# Tuning a minibinder against 3-dehydroquinate dehydratase

The target is 3-dehydroquinate dehydratase from Cellulomonas, an enzyme of the shikimate pathway. The sequence used here may represent just one domain.

Target sequence: MTGGMTGDGATPSTGPAGDPSGVRTLTLRGTTLGRGVPAVCVPLVAATPQAAAQDARTLPPGAADVVEVRLDHVRGSAQDPGLVTATLDAVRAVLPAHVPVLATFRSAREGGAQPADDAAYAAVVRAALASGTADAVDVELATPAAVRDDLLAAAREQGVPVVVSTHDFAGTPDADALVDVLRRQRDVGADVCKVAVMPHDADDVLTLLRATRAFAREADRPVVAIAMGGLGVVTRIAGEVFGSALTFGAVGATSAPGQVDALRLREVLALVHDAL

Starting binder: SRRWARILRKLAEILEQFAKSASPEVRENLQEVAEEFREMAEEAEDSDDDDDDDDDFARRFGN

Predicted complex (target, then binder):
Amino acid sequence: MTGGMTGDGATPSTGPAGDPSGVRTLTLRGTTLGRGVPAVCVPLVAATPQAAAQDARTLPPGAADVVEVRLDHVRGSAQDPGLVTATLDAVRAVLPAHVPVLATFRSAREGGAQPADDAAYAAVVRAALASGTADAVDVELATPAAVRDDLLAAAREQGVPVVVSTHDFAGTPDADALVDVLRRQRDVGADVCKVAVMPHDADDVLTLLRATRAFAREADRPVVAIAMGGLGVVTRIAGEVFGSALTFGAVGATSAPGQVDALRLREVLALVHDAL
Amino acid sequence: SRRWARILRKLAEILEQFAKSASPEVRENLQEVAEEFREMAEEAEDSDDDDDDDDDFARRFGN
């Protein structure tokens, strides 16, 4: 009689264990991702810490389940970690305690607002981690592996969940390629796997939905999948059906093509939920 | 299945509402996606008598 050996070294670092569905959820302050109605994330695209705080202060009550601070829109942030910290602190100070902050520097390669080489990108993410005011950070899969893996290790050490993301503004890869991206995000240690693509026609939208559903069946963590632009609106409203845990809504300025007003988005998410 | 047919028809209905306020090009494409969902709903309903799980939707969707 031999005792069993377990090779399972993985322990969930973010969500509560024991979900009967087998899907690990992620809880950030008052928001849970990965079950039920998709969370509405409102991105802030302000150019200064003061403007970011003003935008956060003016959010309609209940509009945002998550606030994303787009640090790439903060002028000079790629060269000044102090601006990263100042922006995150300013936003945190005015948000309700239950609303989590996602800190994101979107690279210019993937549609961001300012250039950053790998060292500057890493310094921004590290400053967000060190601030103590980001509840999650975004790390792009395409970041060179040595830099990316160091950032993921730093986030894990500090107990900060990571959204690993990929954005294709040129088009929509086929469904197998999209699932492979999501699998690589999982395999590098993402707490949330995220893809966004640019559809050129209805078939591209259907491709993104097929990939979302396919990966959601094998995912053990939250997935976020979005087809951008006006053509992709179904992917922003139907995540509960296809397995996307987070959607992006605008209050004022948009951070990506085709975003819907956040309050309207919440109404439509409720209509889809009621049909289930 | 009938559950998937109902869901697909509701999504089509919602997309048609979005299409009413969209630009002409976006409207036409949203209507095309809605039409695809309605066709898939009809297929799911016609085959519902021998399979009651969601795997039929995934197989037909090309998964």

The site is a mostly helical surface. Its greasy middle includes L206, L209, V233, V234, I237, V241, F242 and V268, with D201, R210, R213 and R217 supplying charge around it. Residues numbered above 200 are always the target's, while those up to 63 belong to the three-helix binder.

Every structure and binding effect described here is inferred by computation, not observed in an experiment. Each variant is compared with its parent, the best design up to that point.

## S21->R

S21, in the binder's first helix, has no stable contact with the target. The variant ranks about level with the parent, which stays. Arginine finds no lasting partner either, despite its reach.

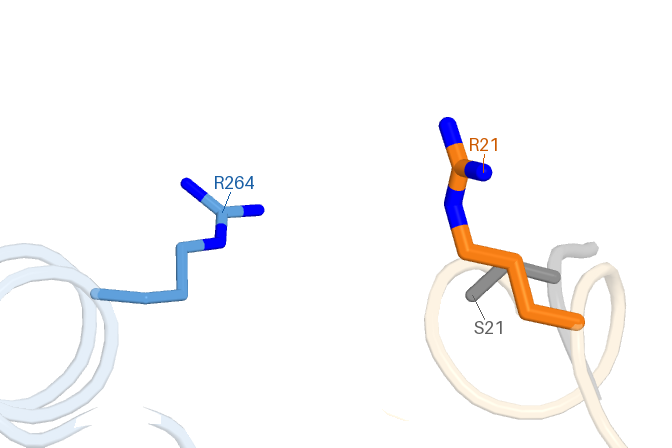
S21->R near target R264, with the old side chain gray, the new one orange and the target blue. These views use one predicted model apiece and draw its polar contacts as dashes; the text counts only contacts that most of the models share.

## V33->I

V33 sits in helix 2 and rests against A202. This variant ranks much higher and becomes the parent. Isoleucine keeps A202 and also reaches V205, so its extra carbon plausibly fills a hydrophobic gap. The gain comes even though binder E32 now lies near the like-charged D203.

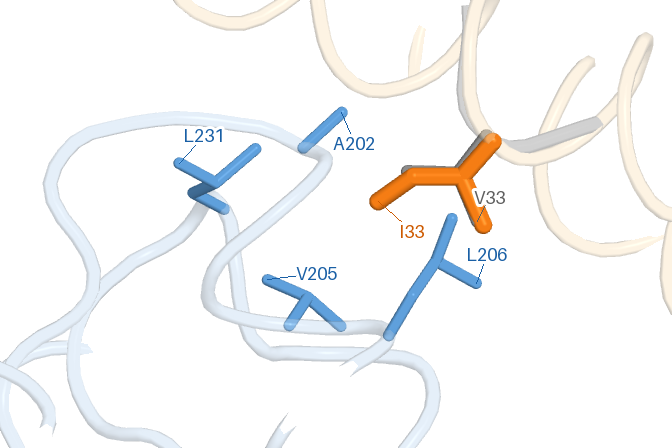
V33->I with target A202, V205, L206 and L231.

## V26->A

Earlier in helix 2, V26 lies against G230 in a target loop. Alanine here is predicted to destabilize the complex severely, and is discarded. No reliable binding arrangement emerges. Glycine offers no side chain, so the binder may need valine's bulk to meet the loop.

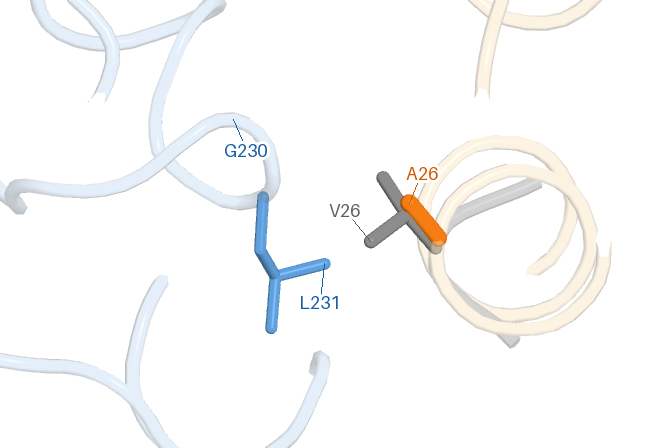
V26->A beside target G230 and L231.

## N63->I

N63 is the binder's last residue, in a loop with no consistent hold on the target. The variant ranks worse and is dropped. Isoleucine makes no consistent contact either. Binder F37 loses touch with F242, but the contacts do not explain how the tail would cause that.

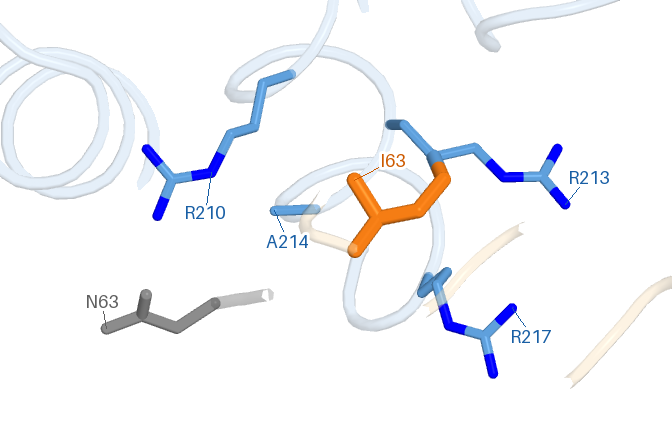
N63->I near target R210, R213, A214 and R217, with the old binder laid onto the new pose.

## F18->Y

F18, in helix 1, nestles among V233, I237, V260, R264 and V268 in the starting design. With tyrosine the design ranks far lower, so phenylalanine stays. The new ring touches only V233, and binder F37 parts from F242. This largely nonpolar pocket probably has little room for a hydroxyl, which is also costly to bury without a partner.

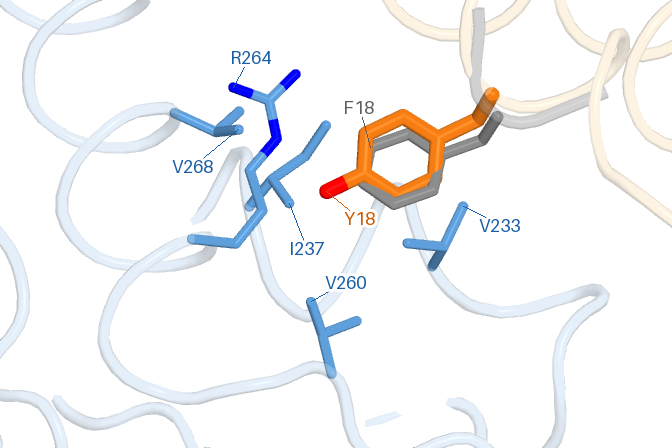
F18->Y with target V233, I237, V260, R264 and V268.

## I14->F

One turn back along helix 1, I14 meets I237 and V268. The mutation ranks much worse and is not kept. The model cannot place the binder with confidence. Phenylalanine is still hydrophobic, so the likely problem is fitting a broad, rigid ring between these side chains.

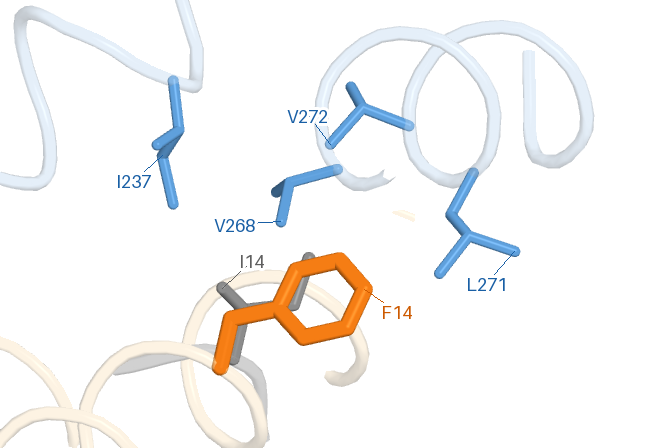
I14->F facing target I237, V268, L271 and V272.

## V26->P

The parent still has V26 against G230. Proline is predicted to destabilize the complex greatly, and the parent stands. There is no dependable pose to inspect. Like alanine, proline lacks valine's branched shape, and it may also disturb the helical backbone.

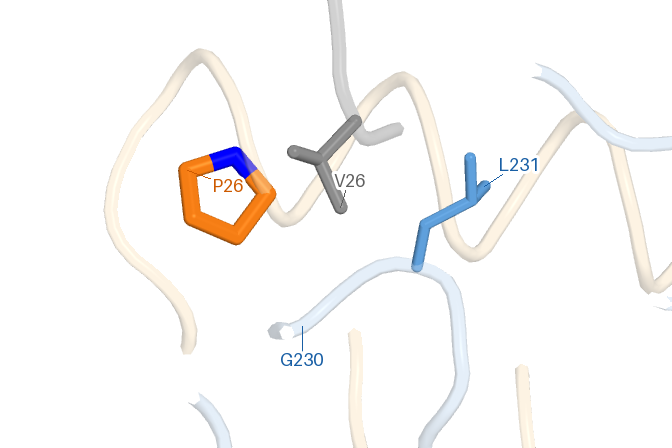
V26->P next to target G230 and L231.

## L30->H

L30, in helix 2, touches L231 and V233. Histidine ranks better, giving a new parent. It keeps both neighbors, and binder V26 now reaches L231 too. A flat ring may let this end of the helix settle more snugly against the loop. No new hydrogen bond appears to account for the gain.

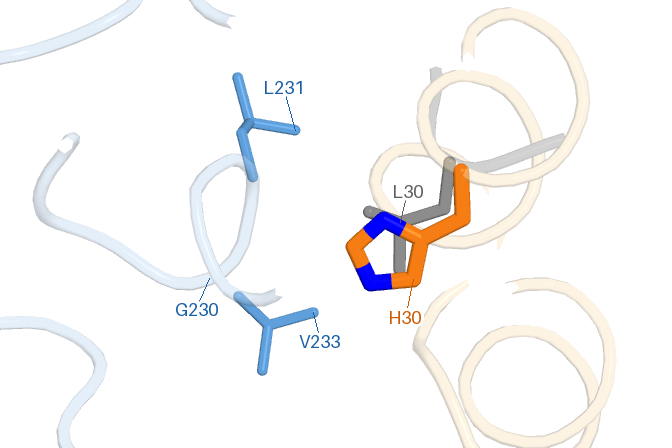
L30->H with target G230, L231 and V233.

## R3->A + F18->R

In helix 1, R3 only grazes L276, while F18 sits against V233, I237, R264 and V268. The pair ranks far below the parent and is rejected. No convincing pose remains. A positive charge in a greasy pocket beside R264 is the natural suspect, especially after the tyrosine result, but neither mutation is tested alone.

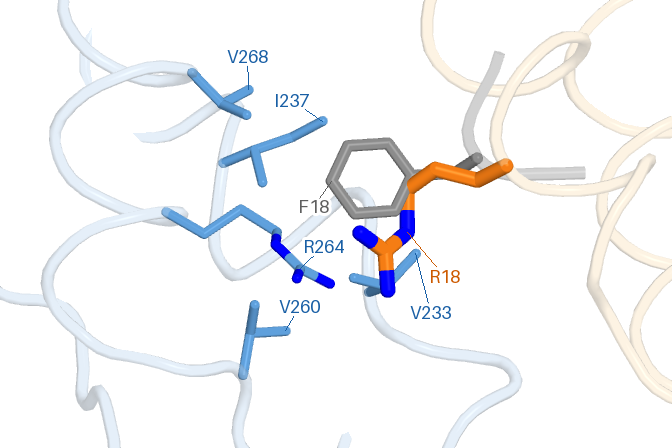
F18->R among target V233, I237, V260, R264 and V268.

## A58->D

A58, in helix 3, makes no lasting contact with the target. The ranking is essentially unchanged, and alanine stays. Aspartate does form a salt bridge with R217. At the edge of an interface, such a pair may gain little over leaving both charges in water.

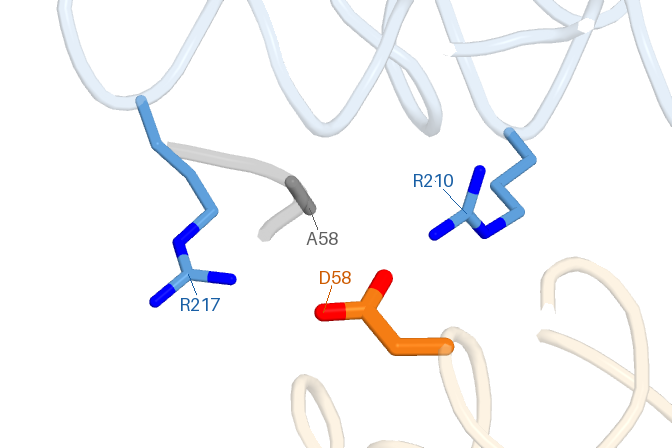
A58->D near target R210 and R217, with the old binder laid onto the new pose.

## I14->L

I14 still leans on I237 and V268. The leucine variant roughly ties with the parent and is not adopted. Leucine brushes those residues lightly, along with L271 and V272. Taken with the phenylalanine result, this suggests that the position accepts different branching more readily than extra bulk.

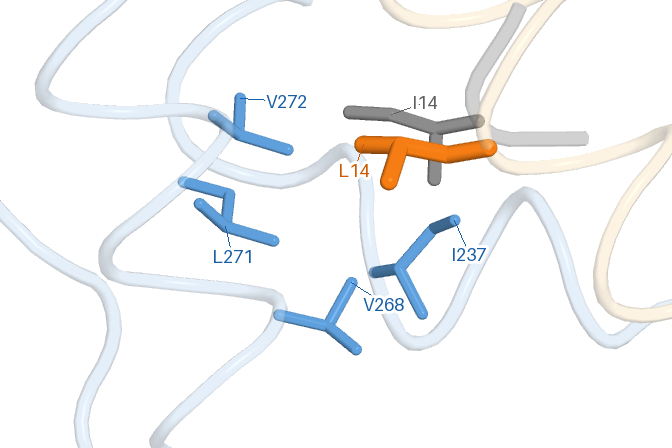
I14->L with target I237, V268, L271 and V272.

## I33->V + N63->I

I33 now contacts A202, V205, L206 and V234, while N63 has no regular partner. Together the mutations make little difference to the ranking, and the parent is retained. Valine keeps A202 and V205, residue 63 remains unengaged, and binder E32 is no longer close to D203.

This is surprising, since valine at 33 and isoleucine at 63 each ranked below the alternative earlier. Valine now reaches V205, which it did not at the start, so the extra carbon may matter less with H30 present. The paired change cannot settle that.

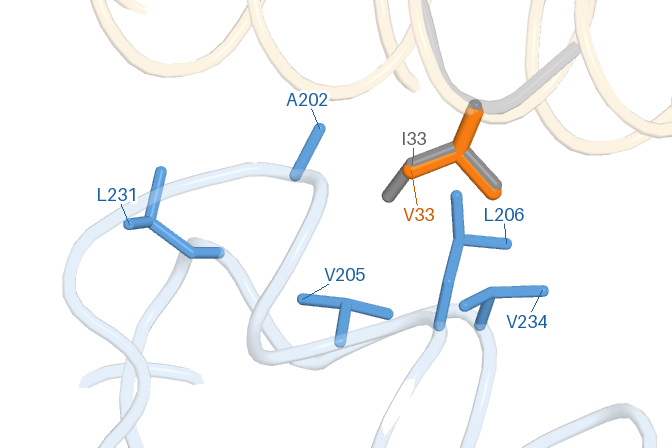
I33->V with target A202, V205, L206, L231 and V234.

## L11->G + N29->Q

L11, in helix 1, is surrounded by A238, V241, F242 and V272. N29, in helix 2, touches D201, A202 and L231 and hydrogen-bonds to the A202 backbone. The combination is predicted to destabilize the complex sharply and is set aside. The binder's placement becomes uncertain. Glycine removes a central hydrophobic side chain and tends to loosen helices, which could be enough, though the longer glutamine may contribute.

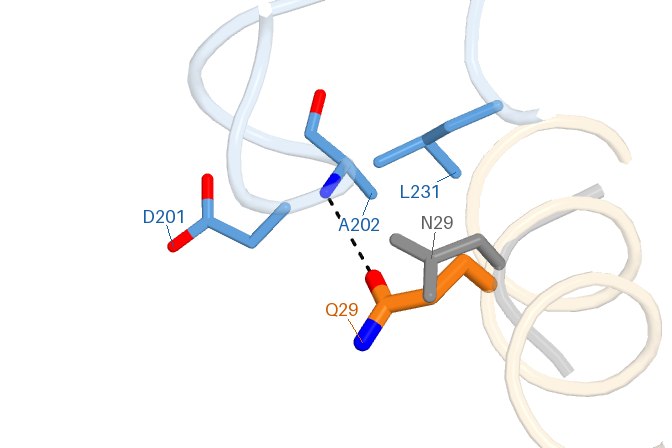
N29->Q beside target D201, A202 and L231.

## V26->I + F37->N

Both positions lie in helix 2, with V26 against G230 and L231, and F37 against L209, V234 and F242. This variant ranks much lower, so neither mutation carries forward. It yields no trustworthy pose. A small polar asparagine probably covers the hydrophobic middle poorly, but isoleucine could also crowd the loop.

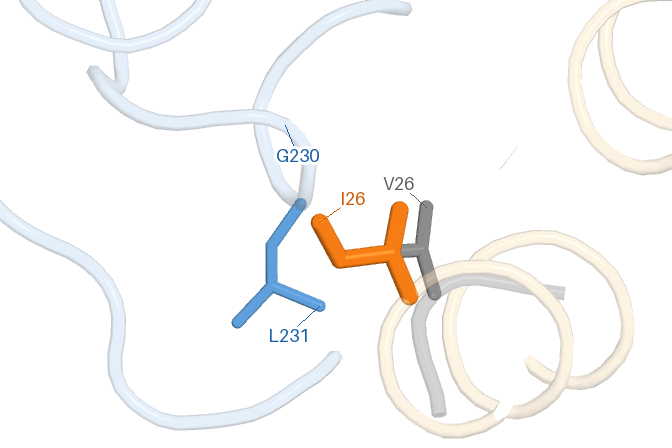
V26->I at target G230 and L231.

## F57->D + G62->H

F57, in helix 3, lies against R213 and F242, while G62 in the tail has no settled contact. The result is a near tie, leaving the parent in place. D57 forms a salt bridge with R213 as binder D54 loses its own, and binder F61 moves onto F242. H62 just skims R210 and A214. This end of the binder seems able to trade one contact for another.

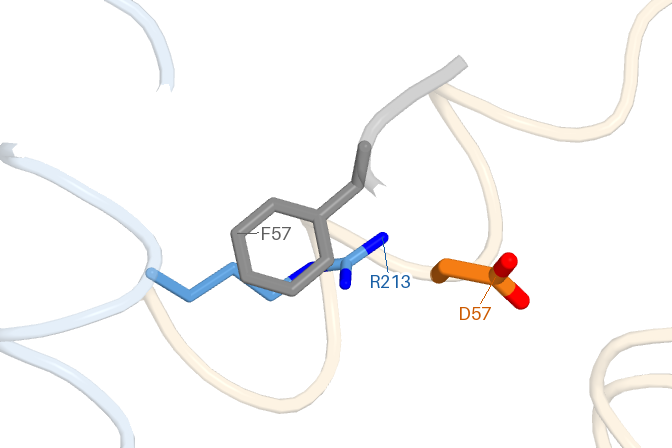
F57->D near target R213, with the old binder laid onto the new pose.

## F57->W + F61->Y

F57 again starts against R213 and F242, and its helix 3 neighbor F61 has no persistent contact in this parent. The larger rings leave the ranking about where it was and are not kept. W57 retains F242 but not R213, while Y61 meets G243. Those changes may simply offset each other.

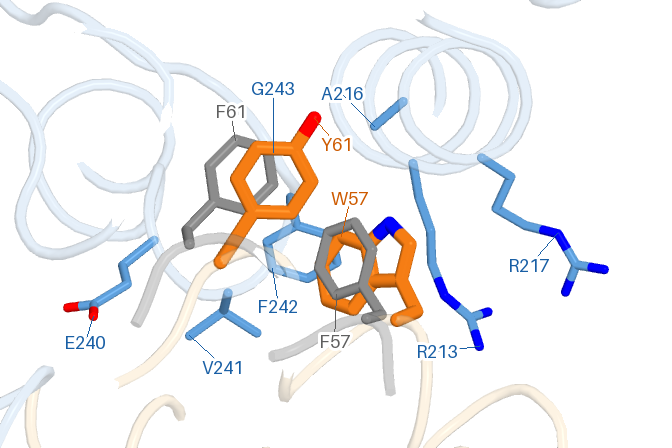
F57->W + F61->Y with target R213, A216, R217, E240, V241, F242 and G243.

## I7->A + N29->V

I7, in helix 1, touches V241 and L276. N29 sits against D201, A202 and L231, with its hydrogen bond to the A202 backbone. The pair is predicted to stabilize the complex and becomes the parent.

A7 keeps only L276, and V29 keeps asparagine's neighbors without the hydrogen bond. Binder R3 settles against L276, L8 reaches F242, and L11 trades F242 for I237. Meanwhile F18 loses I237 and V26 loses G230. Alanine may let helix 1 reseat, and valine may suit the nonpolar A202 and L231, but the credit cannot be divided.

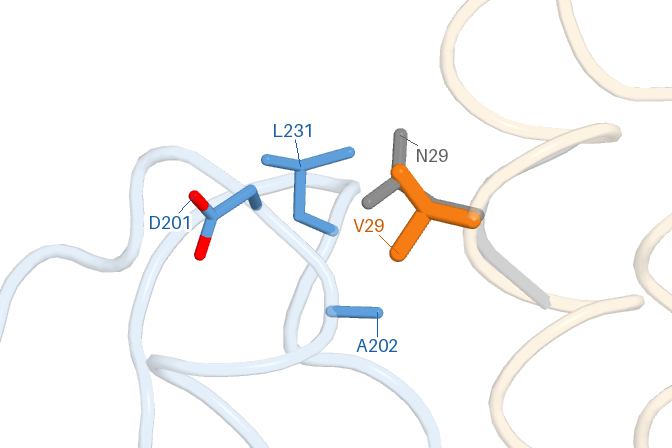
N29->V with target D201, A202 and L231.

## The final design

The best design overall carries I7->A + N29->V + L30->H + V33->I. It ranks far above the start, and its interface is predicted with confidence.

Final binder: SRRWARALRKLAEILEQFAKSASPEVREVHQEIAEEFREMAEEAEDSDDDDDDDDDFARRFGN

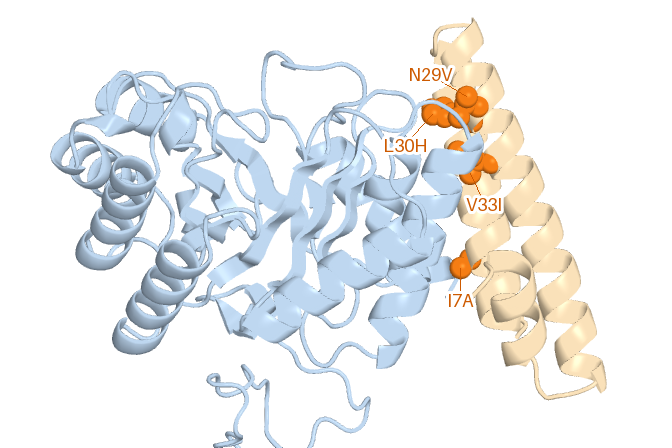
The final complex, with the target pale blue, the binder pale orange and side chains that differ from the start as orange spheres.

## What this target wants

The predictions favor hydrophobic coverage by the binder's first two helices. On helix 1, that means phenylalanine at 18 against V233 and V260, and isoleucine or leucine at 14 against I237 and V268. L11 covers I237, A238, V241 and V272, and F37 on helix 2 covers L209, V234 and F242. Both look worth keeping, though each is changed only in a pair.

Along the rest of helix 2, the predictions favor valine at 26 and histidine at 30 by the target's G230–L231 loop. Isoleucine at 33 suits A202 and V205, although its advantage depends on context. Valine at 29 is favored together with alanine at 7.

The changes to avoid are a hydroxyl and probably a charge at 18, an aromatic ring at 14, and alanine or proline at 26. New salt bridges and larger rings on helix 3 bring no clear predicted benefit, so a close fit to the nonpolar surface looks like the better investment.